# Reading a minibinder's interface with RNA 2',3'-cyclic phosphodiesterase

The surface in question belongs to an RNA 2',3'-cyclic phosphodiesterase from Pseudomonadota. It consists of strands and neighbouring loops rich in arginine, histidine and aromatic side chains, and a 72-residue minibinder covers it mainly with its third helix and the following loop. All structures and outcomes here come from a structural model: they are plausible predictions, unverified by experiment.

Target sequence: MESKEKETVLRLFFALWPNTVERTALAAWQPPLRESCGGRAMLPDTLHTTLVFVGNVAEHRLETLRLAAQEVSGRGFGLDLTEAHYWGHNHIVYAAPQTVPVQLADLVIDLEHSLRKHRFHFEQRPYKPHVTLLRNAQWSEASLPAMRTVRWRIEDFVLVHSLSDEQGARYEVLARFPLQGGD

Starting binder: GFDAERLKALFERKLGMNPEEAQELLDKVRERFAGEITEDEFENFMYGYFDYDDSDKNFDKRLDLIYELARQ

Folding the sequences together gives this model.
């Protein structure tokens, strides 16, 4: 066994990653919501919906992680983000669909199963698809303003490396996993 | 294990939670972890609870401190 050096560890998650049009539409929600709730707007380049937070993964397991994700199959679908909400226990404002598409729920279930089959460990929690728009926000007594629906076409999912520096979070897309053509 | 009252106090002091929020989090930690908990397991749980994907060095430092002090 070679020396027991500190192996590089990557903080990883799987996500849906909006294209430029979808991202711009989501970012347009941030100013009026920030006016209502305060807080810090997430950088538009970081807007996403998480599928599975894997957490810290040793670099030598990255290829196995990619192969586990490649085993997942699914069809593309639409994800309409229609509602803005405040989430009190973590002080965020987020965009959410009124109804979770069955294809999205199935994708998460299948991805979690494949990751466990390949012996990855992560926190299991009830799946609540959303896009975090603001952090460190406050409850607003007034109703949140109505938002223009964001129609997001899901054609792949991504593996993301989560980094940080003094300026905040940074994300690096490491891999993309196409879904089959939709309907 | 960990001392429940000490852990709750650390949630209040280090995370700025009010007593009701801290109690809810404490209850979830106790429900999730019946035995020994690694630092990595605690970190992943806390990121999930707060819906964080971000790498946040300040939050990580607070979690590390909470983990260390709660075990004493």
């Amino acid at each position: 066994m070679e020396s027991k050096e500190k192996e590089t560890v990557l903080r990883l998650f799987f996500a849906l990653w909006p294209n430029t049009v979808e991202r711009t539409a989501l970012a347009a929600w941030q100013p009026p919501l920030r006016e209502s709730c305060g807080g810090r707007a997430m950088l538009p380049d970081t807007l996403h919906t998480t599928l599975v937070f894997v957490g810290n993964v040793a670099e030598h397991r990255l290829e196995t992680l990619r192969l586990a994700a490649q085993e997942v199959s699914g069809r593309g679908f639409g994800l309409d983000l229609t509602e803005a909400h405040y989430w009190g226990h973590n002080h965020i404002v987020y965009a959410a669909p009124q109804t979770v598409p069955v294809q999205l729920a199935d994708l998460v279930i299948d991805l979690e199963h494949s990751l466990r089959k390949h012996r990855f460990h992560f926190e299991q929690r009830p799946y609540k698809p959303h896009v975090t728009l603001l952090r460190n926000a406050q409850w607003s007594e007034a109703s949140l303003p109505a938002m223009r629906t964001v129609r997001w076409r899901i054609e792949d999912f991504v593996l993301v490396h989560s980094l940080s520096d003094e300026q905040g979070a940074r994300y690096e897309v490491l891999a993309r996993f196409p879904l089959q053509g939709g309907d | 294990g960990f001392d429940a009252e000490r852990l709750k106090a650390l949630f209040e002091r280090k995370l700025g939670m009010n007593p009701e929020e801290a109690q809810e989090l404490l209850d979830k930690v106790r429900e999730r972890f019946a035995g020994e908990i690694t630092e990595d397991e605690f970190e992943n749980f806390m990121y999930g609870y707060f819906d964080y994907d971000d790498s946040d060095k300040n939050f990580d430092k607070r979690l590390d401190l909470i983990y260390e002090l709660a075990r004493q």

Every mutation is made in the binder and judged against the baseline, the best design so far.

## The contacts with E123

R32, in helix 2, packs against the target's E123 and forms a salt bridge with it. Is the R32A variant going to bind worse?

Prediction: yes, worse. The model cannot place this variant reliably, so its contacts are unknown. Losing the positive partner for E123 is a likely cause.

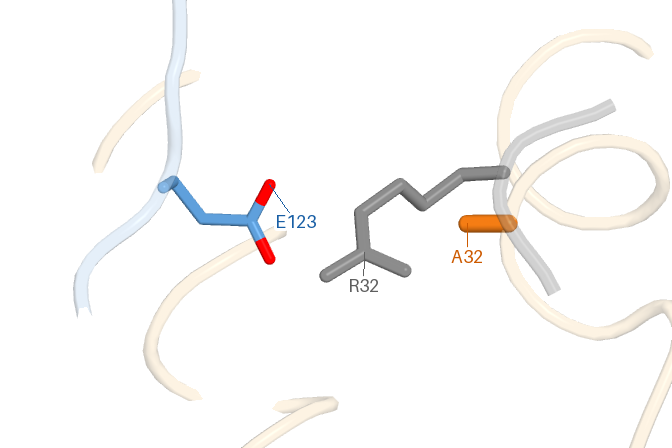
R32A laid onto the baseline pose near the target's E123, with the old side chain gray, the new one orange and the target's residues blue. These views use one predicted model apiece and draw its polar contacts as dashes; the text goes by what most predictions agree on, which may be fewer bonds.

F45, in helix 3, also rests against the target's E123. Is F45I affinity-enhancing, affinity-reducing or affinity-neutral?

Prediction: affinity-reducing. Isoleucine makes no lasting target contact, perhaps because it lacks the ring's reach. The binder's K28 gains a salt bridge to E123, but D51, D54 and S55 each lose a contact.

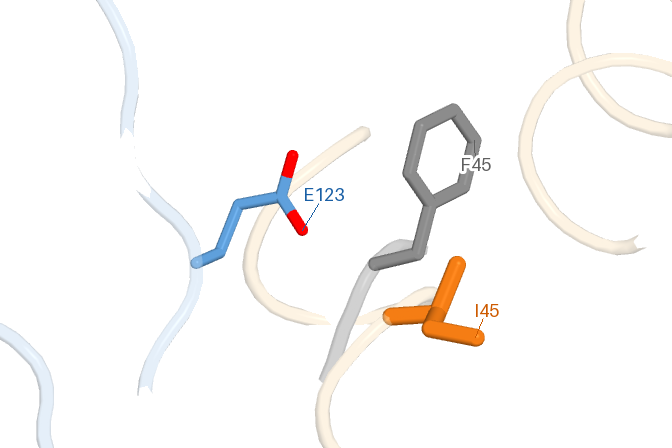
F45I beside the target's E123.

## Helix 3 and the following loop

F50, in helix 3, lies against the target's N90 and hydrogen-bonds to it through the backbone. Which binds more strongly, F50Y or the baseline?

Prediction: neither; they look equivalent. The backbone bond survives while the packing goes, and the added hydroxyl finds no target partner. The baseline stays.

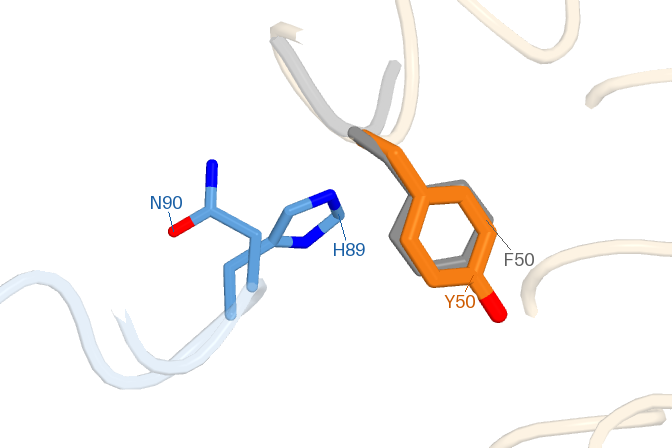
F50Y with the target's H89 and N90.

S55, in the loop, hydrogen-bonds to the target's S162 and S164 and nestles against L163 and S164. Will S55K bind worse?

Prediction: yes, worse. No trustworthy pose emerges. A long, charged lysine probably fits poorly where a small hydroxyl makes close hydrogen bonds.

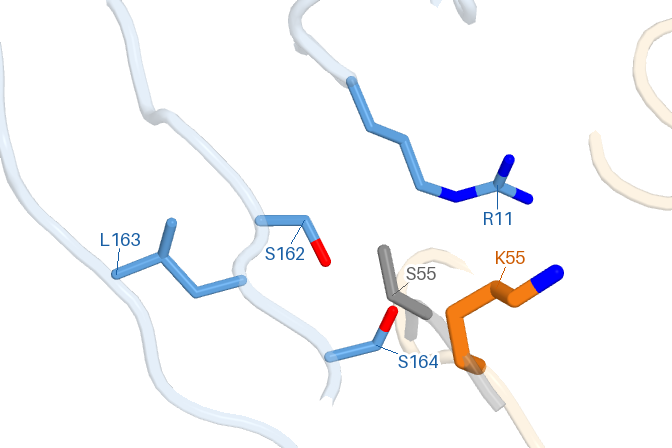
S55K with the target's R11, S162, L163 and S164.

G48, in helix 3, offers only a backbone hydrogen bond to the target's R125. Does G48V enhance affinity, reduce it or leave it unchanged?

Prediction: affinity-enhancing. Valine packs against the target's F53, E123 and R125. Filling space that glycine leaves empty appears to outweigh the loss of that bond and a few loop contacts. G48V joins the baseline.

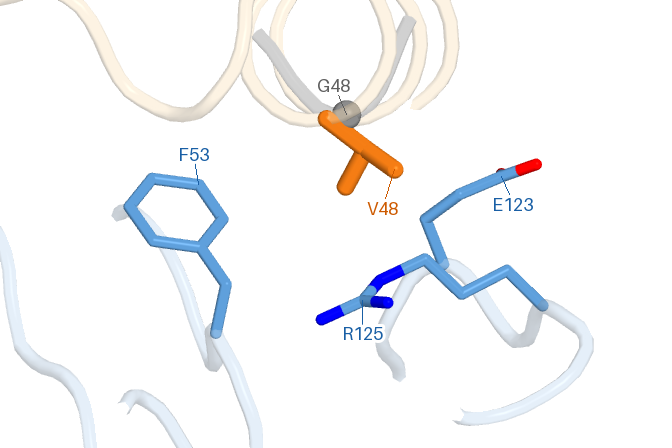
G48V with the target's F53, E123 and R125.

Y49, next along the helix, leans on the target's H89 and makes a backbone hydrogen bond to it. Which binds more strongly, Y49K or the baseline?

Prediction: the baseline, by far. Lysine keeps both interactions, so the contacts do not explain the drop. The tyrosine ring may supply a fit that a flexible chain cannot.

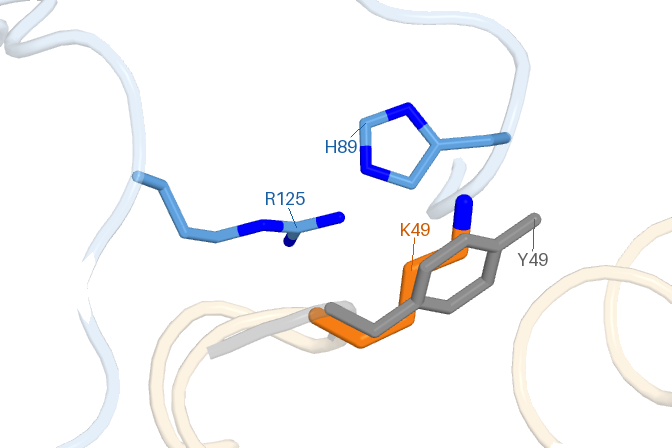
Y49K with the target's H89 and R125.

In the current baseline, the loop's D53 packs against the target's R135 and forms a salt bridge with it. Is D53T going to bind worse?

Prediction: no, better. Threonine packs on the target's F13 and F53 and hydrogen-bonds to Y171 and, through its backbone, S162. A methyl and a hydroxyl seem well suited to this partly aromatic, partly polar pocket. The binder's E43 also gains a salt bridge to the target's R11. D53T is carried forward.

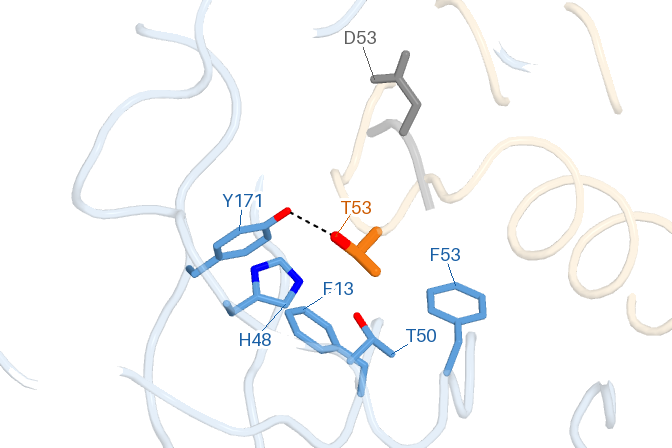
D53T with the target's F13, H48, T50, F53 and Y171, the old binder laid onto the new pose.

With G48V/D53T in place, F50 touches the target's N90 and its backbone bonds to R135. Is F50Y now enhancing, reducing or neutral for affinity?

Prediction: strongly affinity-reducing. Tyrosine still touches N90, and its backbone bond goes to N90 instead of R135. That hardly explains so large a loss, but it appears that a mutation tolerated in one background can be costly in another.

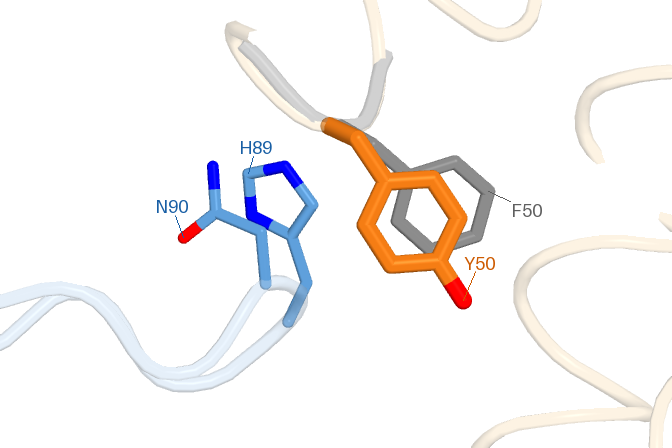
F50Y in the G48V/D53T background, with the target's H89 and N90.

## Helix 2 and the aromatic contacts

E20, in helix 2, has no persistent contact with the target. Which binds more strongly, E20K or the baseline?

Prediction: neither; they look equivalent. Lysine makes no regular contact either, which probably explains why reversing the charge matters so little. E20 stays.

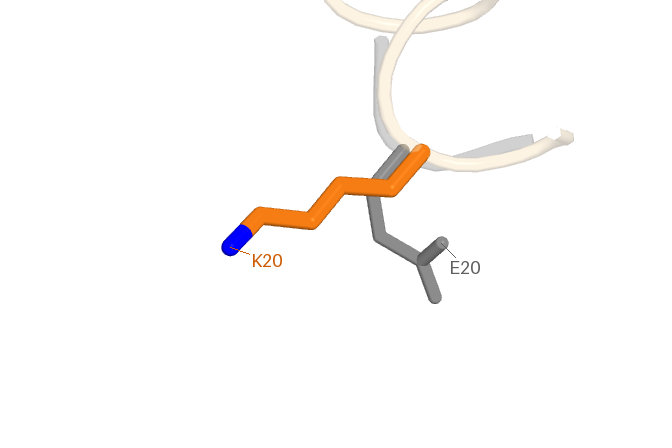
E20K, with no target residue close enough to draw.

Y49 still packs against the target's H89 and bonds to it through the backbone. Will Y49H bind worse?

Prediction: yes, far worse. Histidine retains both interactions, while contacts shift around the binder's D51, T53 and D54. The cause is unclear, but an aromatic ring alone does not seem sufficient.

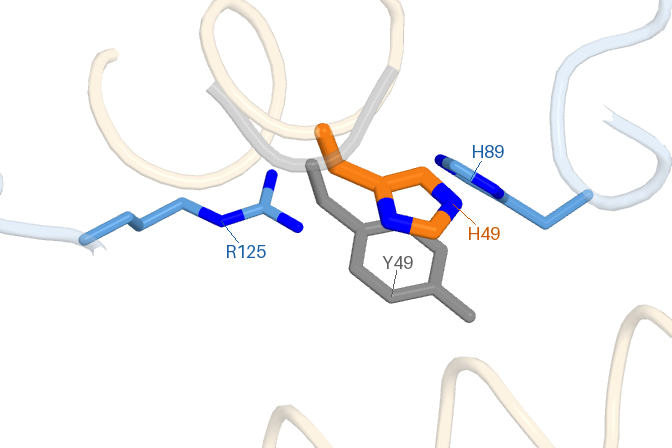
Y49H with the target's H89 and R125.

Y52, in the loop, lies against the target's R135. Would you class Y52K as affinity-enhancing, affinity-reducing or affinity-neutral?

Prediction: sharply affinity-reducing. The model finds no dependable placement for the binder. Repulsion between lysine and the target's arginine is a plausible reason.

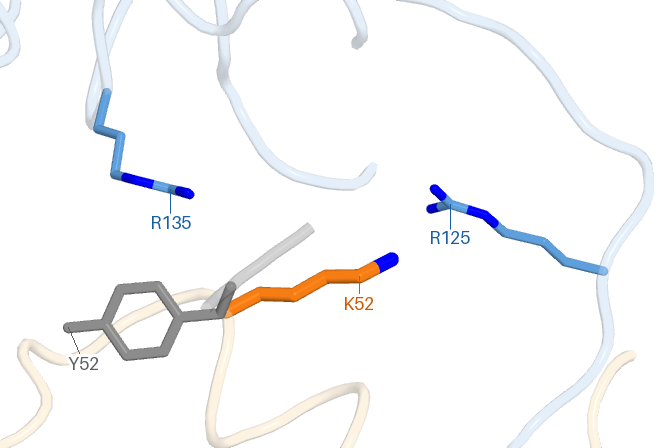
Y52K laid onto the baseline pose, with the target's R125 and R135.

F45 continues to rest on the target's E123. Which binds more strongly, F45N or the baseline?

Prediction: the baseline, by a wide margin. The variant's pose is uncertain. Like isoleucine, asparagine lacks the broad ring, and it gives up hydrophobic character as well.

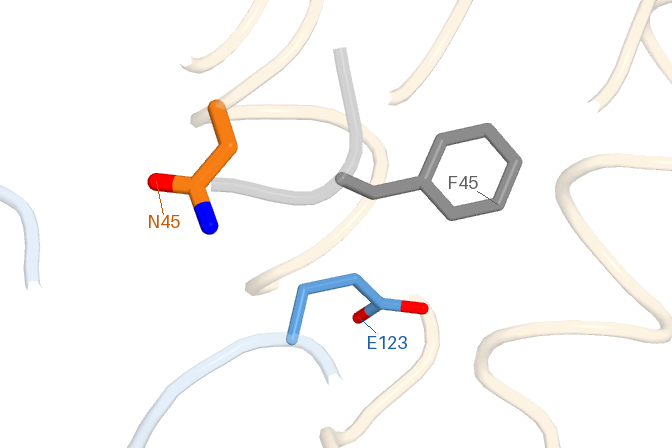
F45N laid onto the baseline pose, near the target's E123.

Back in the loop, Y52 has the target's R135 as its one partner. Is Y52L going to bind worse?

Prediction: no, better. Leucine only grazes the target's F53 and R135, and some contacts of the binder's F50 and D51 disappear. However, T53 gains a hydrogen bond to the target's H48, and both T53 and D54 engage Y171 further. A smaller, uncharged side chain may let the loop settle more favorably. Y52L joins the baseline.

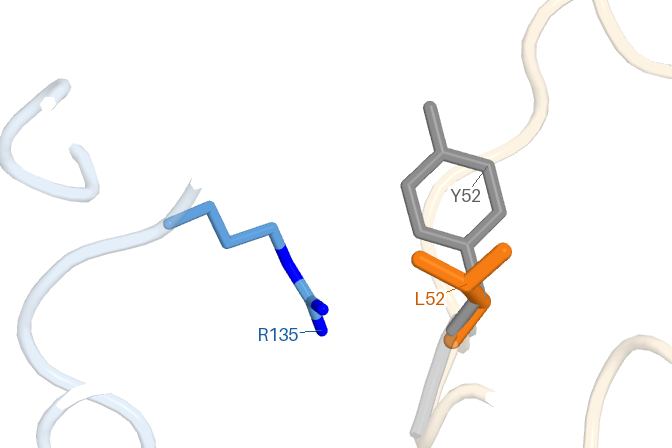
Y52L beside the target's R135.

In the G48V/Y52L/D53T baseline, E20 still has no lasting target partner. Does E20K raise affinity here, lower it or leave it alone?

Prediction: affinity-neutral. Lysine again makes no stable contact, consistent with a position outside the interface. The mutation is not kept.

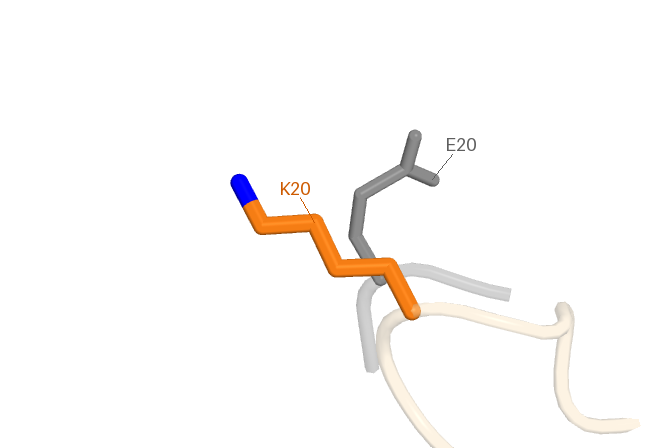
E20K in the G48V/Y52L/D53T background, with no target residue near enough to show.

## Around R11 and E123

S55 now hydrogen-bonds to the target's R11 and S162 and touches L163. Which binds more strongly, S55V or the baseline?

Prediction: the baseline. Valine packs against the target's R11, S162, L163 and S164, but keeps only its backbone bond to S162. Added packing apparently cannot replace the hydroxyl's hydrogen bonds.

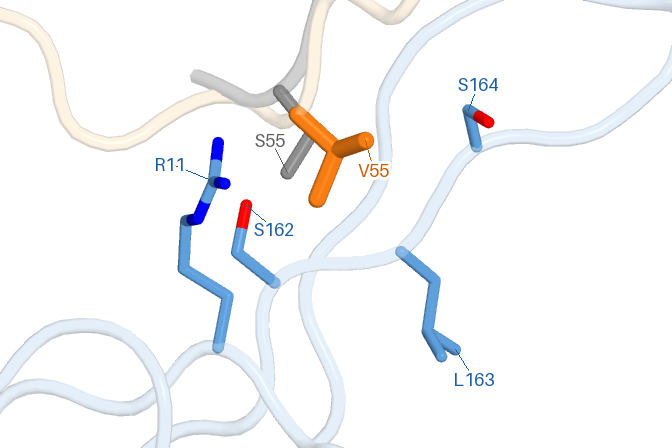
S55V with the target's R11, S162, L163 and S164.

R32 maintains its salt bridge to the target's E123. Will R32Y bind worse?

Prediction: yes, far worse. Tyrosine makes no sustained target contact, and the binder's T53 and D54 lose contacts, although M17 and E21 now reach the target's H89. Together with the alanine result, this suggests that charge matters here and bulk is no substitute.

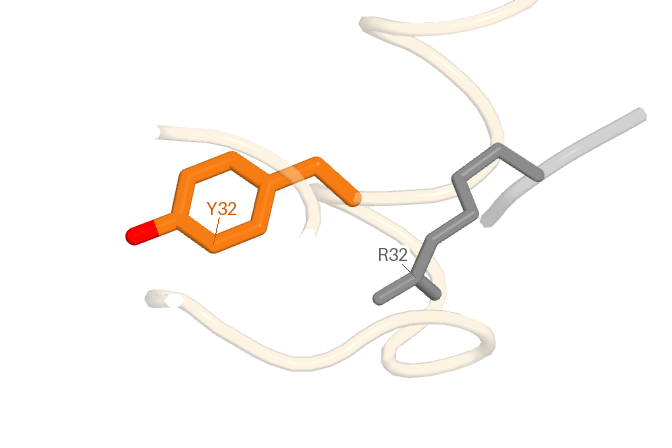
R32Y with the old binder laid onto the new pose and no target residue close enough to draw.

V48 sits against the target's F53, E123 and R125. Is V48I affinity-enhancing, affinity-reducing or affinity-neutral?

Prediction: strongly affinity-reducing. Isoleucine touches the same residues and adds a backbone bond to R125, while the binder's T53 loses its bond to the target's H48. These changes do not clearly account for the drop; perhaps one extra carbon overfills the space.

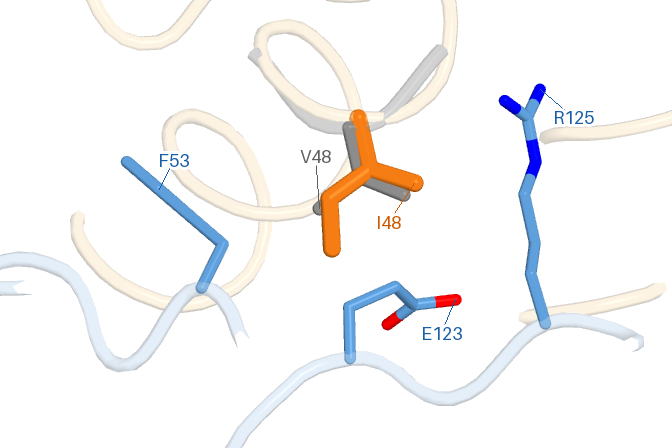
V48I with the target's F53, E123 and R125.

Y47, in helix 3, hydrogen-bonds to the target's R11 and packs against R11 and F53. Which binds more strongly, Y47D or the baseline?

Prediction: the baseline, by far. The variant has no reliable pose. Aspartate could in principle pair with arginine, but it is probably too short and lacks a ring to cover the target's F53.

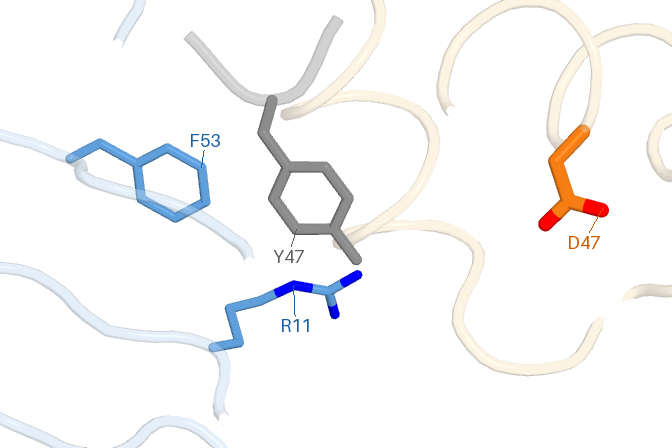
Y47D laid onto the baseline pose, with the target's R11 and F53.

## The whole interface

The best design is G48V/Y52L/D53T, predicted to bind far better than the starting binder, with a confidently modelled interface.

Final binder: GFDAERLKALFERKLGMNPEEAQELLDKVRERFAGEITEDEFENFMYVYFDLTDSDKNFDKRLDLIYELARQ

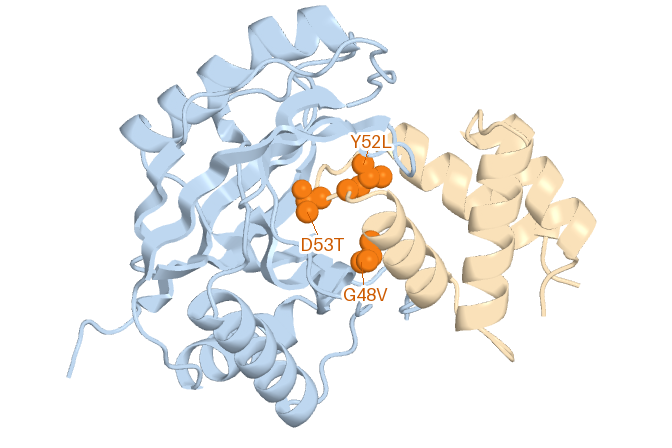
The final complex, with the target pale blue, the binder pale orange and the side chains that differ from the start as orange spheres.

What does this target want? Around its F53, E123 and R125, the predictions favor a binder with a positive arginine at 32, a phenylalanine ring at 45 and valine at 48, where glycine seems too small and isoleucine too large. They also favor tyrosine at 47 against the target's R11 and F53, tyrosine at 49 against H89, and phenylalanine at 50 beside N90.

In the binder's loop, they favor uncharged leucine at 52 and small hydroxyl side chains at 53 and 55: threonine for the target's F13, H48, F53 and Y171, and serine for R11 and S162. The binder's acidic D40, E43, D51, D54 and D60 also carry modelled contacts, though none is tested by mutation.

The predictions argue against lysine at 49, 52 or 55, against replacing the rings at 45, 47 and 49 with smaller side chains, and against trading the charge at 32 or the hydroxyl at 55 for bulk.